Engineer: A glutamate on a helix of the target, a DUF2242 domain-containing protein from Dechloromonas, meets both arginines and hydrophobic side chains of the starting nanobody.

Target: MFRSRLLRLSAVATLLAVAGCSTAPAPVYRLESFEAETPFQYHSDLPPLVLCEYGKRALLSQAYEVDASVPSNIRGSKFFQPQAEQQVQLRITLTCMGTGRDTTIYANALQTRYELKAGGSSTGLSVSGLGSISVPWPTDKNSLVKVGEETIADADFYRRLFVLIENLAE

Starting nanobody: DVQLQASGGGSVQAGGSLRLSCVASQNFDASGMSGWYRQVPGSQRERVALIFDRIIYYAGSVEGRFTISRDNAKNSIYLQMNNLKPEDSAVYYCRAWIQGYYWGQGTQVTVSS

Co-folded model of the target and the binder:
Amino acid sequence: MFRSRLLRLSAVATLLAVAGCSTAPAPVYRLESFEAETPFQYHSDLPPLVLCEYGKRALLSQAYEVDASVPSNIRGSKFFQPQAEQQVQLRITLTCMGTGRDTTIYANALQTRYELKAGGSSTGLSVSGLGSISVPWPTDKNSLVKVGEETIADADFYRRLFVLIENLAE
Amino acid sequence: DVQLQASGGGSVQAGGSLRLSCVASQNFDASGMSGWYRQVPGSQRERVALIFDRIIYYAGSVEGRFTISRDNAKNSIYLQMNNLKPEDSAVYYCRAWIQGYYWGQGTQVTVSS
Repeated sequence: MFRSRLLRLSAVATLLAVAGCSTAPAPVYRLESFEAETPFQYHSDLPPLVLCEYGKRALLSQAYEVDASVPSNIRGSKFFQPQAEQQVQLRITLTCMGTGRDTTIYANALQTRYELKAGGSSTGLSVSGLGSISVPWPTDKNSLVKVGEETIADADFYRRLFVLIENLAE
Repeated sequence: DVQLQASGGGSVQAGGSLRLSCVASQNFDASGMSGWYRQVPGSQRERVALIFDRIIYYAGSVEGRFTISRDNAKNSIYLQMNNLKPEDSAVYYCRAWIQGYYWGQGTQVTVSS
């Protein structure tokens, strides 16, 4: 009786340990595949500076604030407010480079998320010999706090942008 | 050298349908767009439809009537043209990225009233 119960408990513990190991997420750098064909680029037969001019126009046409002080490196920014307590910023960088007989435009898009938090913090001052004093600071009613930032990896996001650029080029 | 062979044009009455085909001699490259263009004599070539993987564009004048598709196994791009109008009469050209942009030979589409 005792040997069979101990063996069953040992088998259960072994299975649980294996299950626990299998739930650990892989480090992000191991998920990076460095593929040759990616959605973050498209090829054009236009010269680099001409292609990026249309890239600028594409972003302007979608109400992005654009910095094109470097003509081959276009930077656009746009704010969204999906809900009253949330703000999202999209930042798009377009880079146009000659590649042999053609031009490649590369795009990188960052999504930064902000949330309105009840502003202000209560700072407790503790002074030896005088006791503790809690001084309420004036609260800012609305404080935007960055809560996340990530590269947009959705292929269709970039393909929609590139199709718009191609359409404007004619 | 890469070749694009466009076909499927012809004469049709208004309201009719045609299917254009464009066959490539090599596999399509996902890093570029494919599409159909048309040209009326004396006018600039105009974009009719683009395909970039799952993202598709149509010119406003053909939206809802034309359908672009791609068959990678057959190295082919198609344009299904329904409810054709006399204004659709033109020479139709395909364009594809295959380590460079290439144009097909034109195929005539004529739509009579």

Which residue is it?

Analyst: Target E166, numbering each chain sequentially rather than by an antibody scheme. All structures and outcomes here are computed predictions about the interface, not measurements.

Engineer: Binder L50, in CDR2, rests against that glutamate. What does L50V do?

Analyst: The modelled interface deteriorates sharply, leaving no reliable pose. Valine may be too short to reach E166.

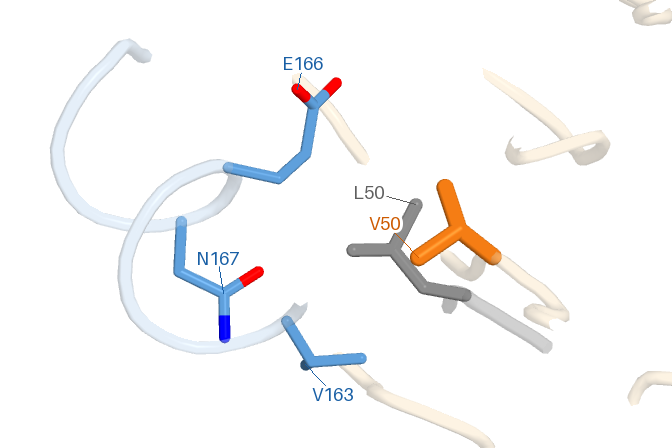
L50V beside target V163, E166 and N167, with the old side chain gray, the new one orange and target residues blue. These views use one predicted model apiece and draw its polar contacts as dashes; the text counts only contacts that most of the models share.

Engineer: Binder R95, in CDR3, forms salt bridges with target D45 and E166. How about R95L?

Analyst: By the model, that variant is far less likely to bind. Its placement is uncertain, but leucine cannot pair with either acid, which probably explains the loss.

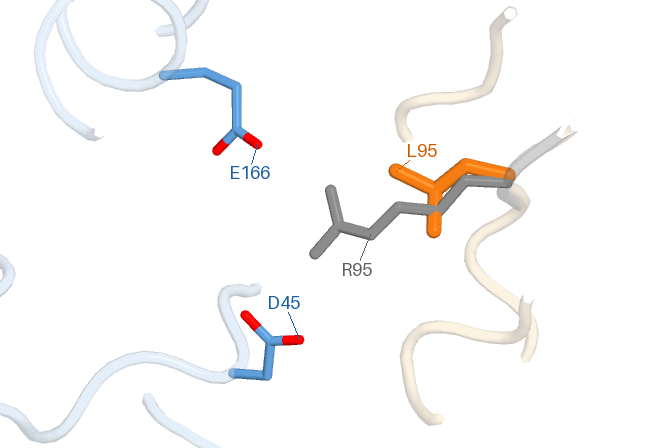
R95L laid onto the earlier design's pose, with target D45 and E166.

Engineer: In CDR2, I55 touches target D156, R159, R160 and V163, while Y57 touches V163 and N167. What happens with I55L/Y57W?

Analyst: Predicted affinity is much lower, and no dependable pose emerges. Different branching or the larger ring could spoil the fit against the helix; the pair doesn't separate them.

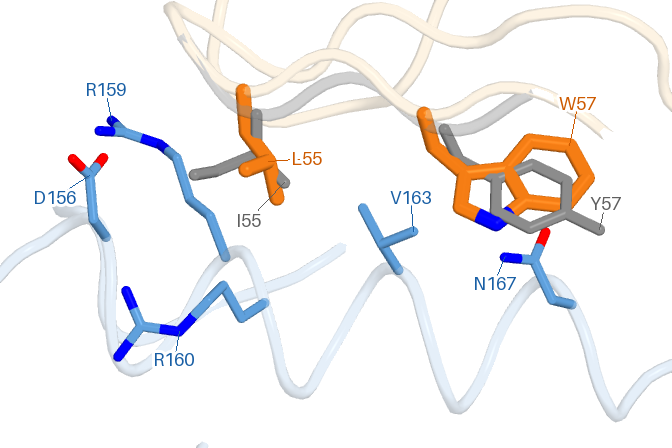
I55L/Y57W with target D156, R159, R160, V163 and N167.

Engineer: R95Q puts a polar side chain where arginine bridges target D45 and E166. How does it fare?

Analyst: It is predicted to be very harmful, and the nanobody cannot be placed with confidence. Together with leucine, this suggests that polarity is no substitute for arginine's charge and reach.

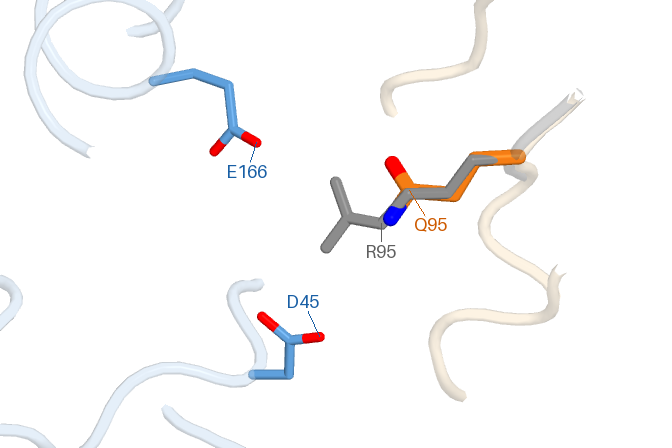
R95Q laid onto the earlier design's pose, with target D45 and E166.

Engineer: And Y57L, replacing the ring that lies against target V163 and N167?

Analyst: The modelled interface improves, so Y57L enters the working design. Leucine touches the same residues. A smaller aliphatic group may fit better beside V163, though the contacts alone don't explain the gain.

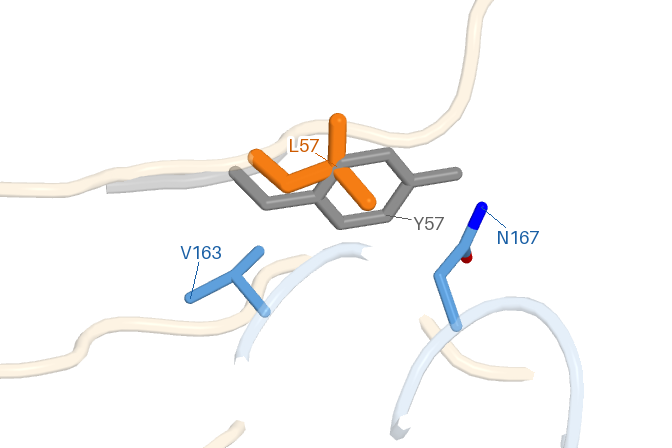
Y57L with target V163 and N167.

Engineer: Binder Y101, in CDR3, hydrogen-bonds to the backbone of target H43 and leans on S44 and D45. What of Y101K?

Analyst: That is expected to reduce affinity greatly. There is no trustworthy pose to inspect, but losing tyrosine's ring and hydrogen bond is a plausible cause.

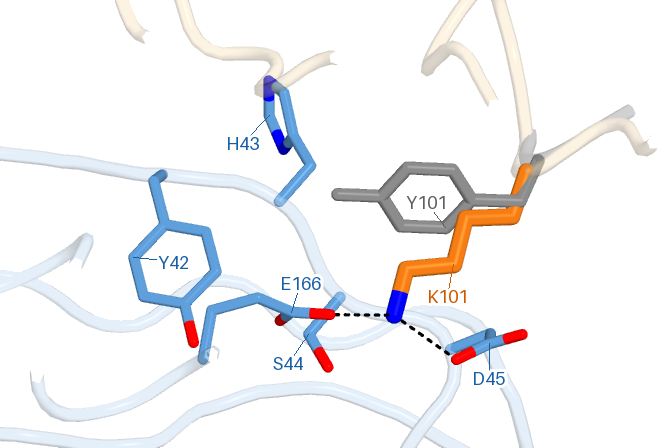
Y101K with target H43, S44 and D45.

Engineer: CDR2's D53 forms a salt bridge with target R159 but sits near the like-charged D156. CDR3's G100 has no steady contact. What does D53G/G100D give?

Analyst: Predicted affinity is higher, and both changes carry forward. G53 only grazes R159, while D100 pairs with the target's R101, despite lying near target D102. Relieved repulsion at D156 or the new salt bridge could be responsible; neither change is isolated.

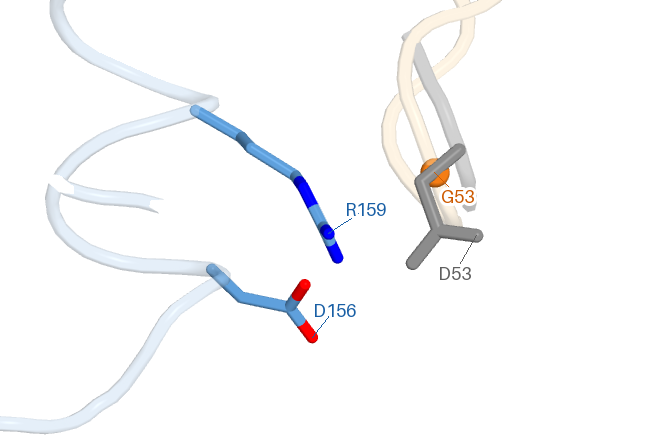
D53G with target D156 and R159.

Engineer: In this working design, Y101 bonds to target H43's backbone and touches S44. What does Y101K do here?

Analyst: The model makes it less likely to bind, so tyrosine stays. Lysine forms a salt bridge with target D45, and CDR1 gains hydrogen bonds to Q41 and H43. However, binder S31 loses its bond to target T38, and binder D100 its salt bridge. The new charge pair apparently doesn't replace what tyrosine provides.

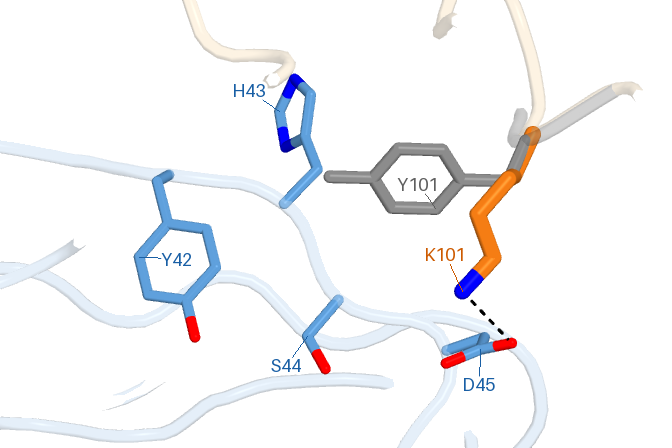
Y101K with target Y42, H43, S44 and D45.

Engineer: CDR1's D29 touches target E37, another acid. CDR2's F52 nestles among target Y42, R159, F162 and V163. What about D29N/F52Y?

Analyst: The pair is predicted to be harmful and is dropped. N29 keeps the E37 contact without the repulsion. Y52 hydrogen-bonds to target Q41's backbone but leaves Y42, and binder S31 stops packing against target H43. The hydroxyl may disturb a largely hydrophobic patch, though either change could be at fault.

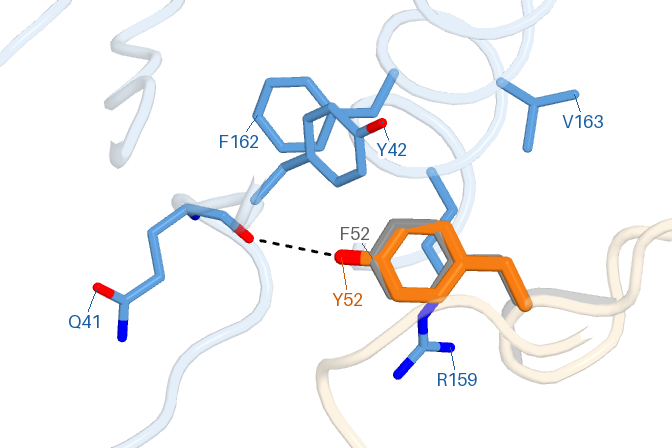
F52Y with target Q41, Y42, R159, F162 and V163.

Engineer: L50Y puts a ring where leucine meets target E166. What follows?

Analyst: Predicted affinity falls steeply, with no convincing pose. Since both valine and tyrosine fare badly, this spot may need leucine's particular size and shape.

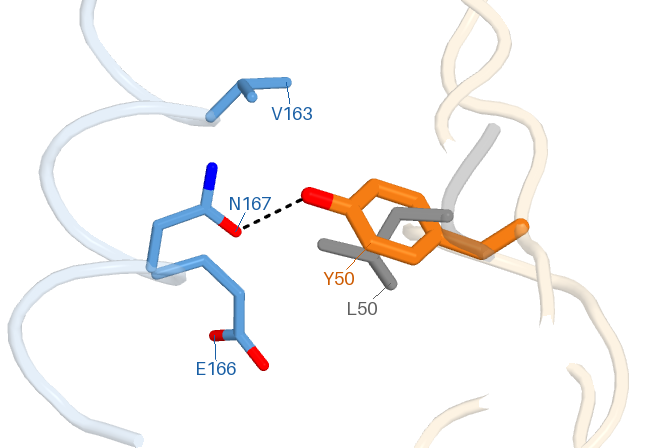
L50Y with target V163, E166 and N167.

Engineer: I55E brings a negative charge to where isoleucine contacts target D156, R159, R160 and V163. What is the result?

Analyst: The modelled interface deteriorates. Glutamate touches both arginines without forming a salt bridge, loses V163 and sits near the acidic D156. Binder R95 also loses its bridge to target E166. Despite the charges around it, this position seems to prefer hydrophobic packing.

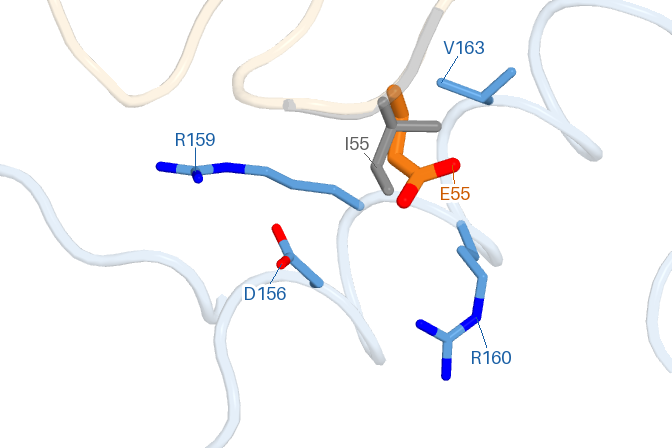
I55E with target D156, R159, R160 and V163.

Engineer: And I55G, taking the side chain out of that same patch?

Analyst: By the model, binding becomes far less likely. Glycine merely brushes target R159, R160 and V163. Binder R47 and R54 pick up contacts, but these apparently cannot make up for isoleucine's bulk.

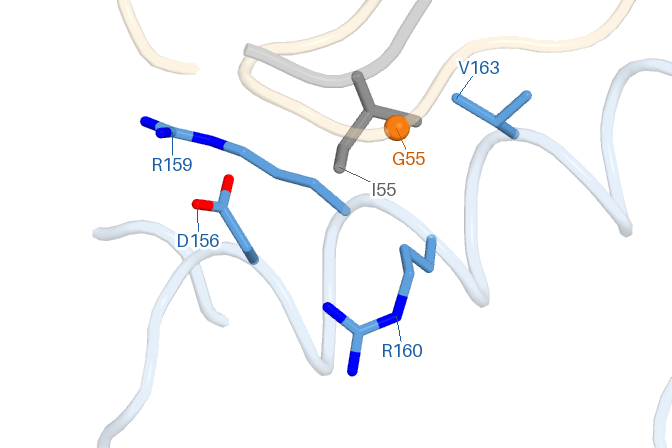
I55G with target D156, R159, R160 and V163.

Engineer: CDR1's S31 touches target Q41 and H43, bonds to T38's backbone, and shares a backbone-to-backbone hydrogen bond with H43. What does S31N do?

Analyst: It is expected to enhance affinity and joins the working design. Asparagine keeps the Q41 and H43 contacts, including the backbone pairing, but loses the T38 bond. Binder W97 gains contact with target S44, while Y101 loses its bond to H43. That mixed exchange doesn't clearly explain the improvement.

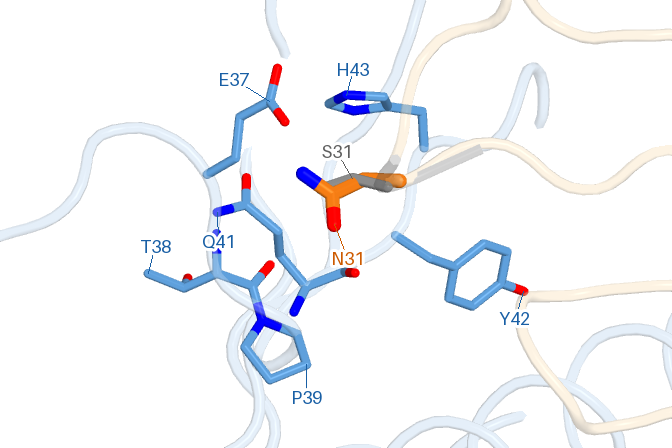
S31N with target T38, Q41 and H43.

Engineer: Binder I55 still lies against target D156, R159, R160 and V163, and R95 bridges D45 and E166. How does I55L/R95K compare?

Analyst: Predicted affinity is far lower. Leucine loses D156, and lysine bridges only D45. Arginine's broad guanidinium group may be needed to span both acids, but I55L appears in the earlier unfavorable pair too, so the blame can't be assigned.

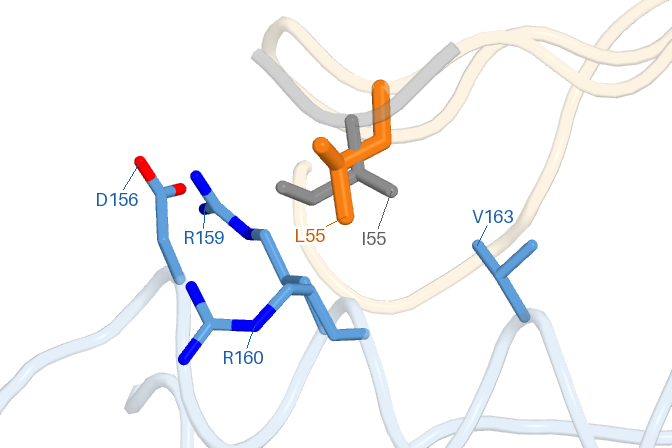
I55L with target D156, R159, R160 and V163.

Engineer: What about F52Y alone, where phenylalanine contacts target Y42, R159, F162 and V163?

Analyst: It is predicted to be strongly harmful, and the pose is unresolved. This supports the idea that a hydroxyl suits the patch poorly.

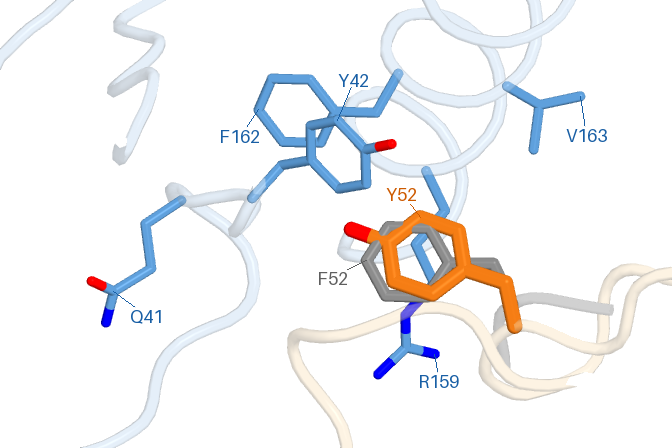
F52Y with target Q41, Y42, R159, F162 and V163.

Engineer: And F52W, placing a larger ring among those same residues?

Analyst: The modelled interface deteriorates severely. Tryptophan keeps phenylalanine's partners, but binder N31 loses its packing against target Q41 and H43, along with the backbone pairing. The extra bulk probably nudges CDR1 off the target's strand.

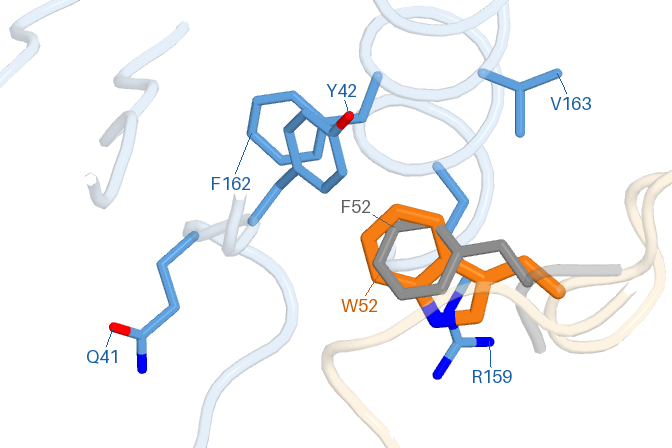
F52W with target Q41, Y42, R159, F162 and V163.

Engineer: Which design comes out best overall?

Analyst: The one carrying S31N/D53G/Y57L/G100D. Its predicted affinity is far higher than the starting nanobody's, and its interface is modelled with confidence.

Final nanobody: DVQLQASGGGSVQAGGSLRLSCVASQNFDANGMSGWYRQVPGSQRERVALIFGRIILYAGSVEGRFTISRDNAKNSIYLQMNNLKPEDSAVYYCRAWIQDYYWGQGTQVTVSS

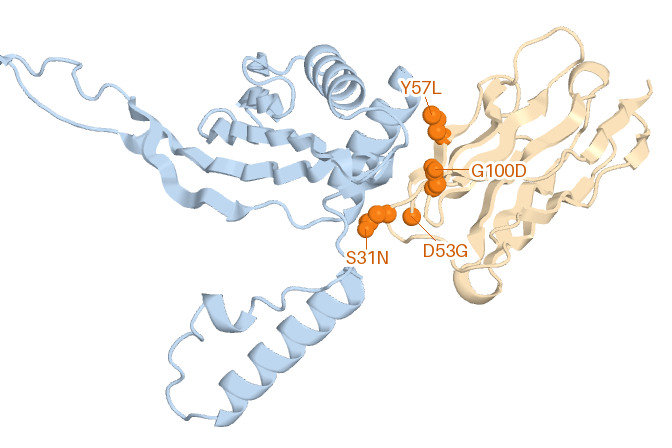
The whole final complex, with the target pale blue, the binder pale orange and side chains that differ from the start as orange spheres.

Engineer: So what does this target want from a binder?

Analyst: The predictions favor closely fitted hydrophobic side chains along the target's helix: binder L50 against E166, F52 among Y42, R159, F162 and V163, I55 from D156 to V163, and L57 by V163 and N167. They also favor binder R95 spanning target D45 and E166. Binder M33 and W97 add packing, and R47 and R54 add salt bridges, though no variant tests them.

Along the target's strand, the model prefers binder N31, pairing its backbone with H43, and Y101 beside target D45. Binder G53 and D100 are favored as a pair, although D100's salt bridge is absent from the final model.

The predictions argue against neutral side chains at binder position 95, valine or tyrosine at 50, larger or more polar rings at 52, an acid or glycine at 55, and lysine at 101.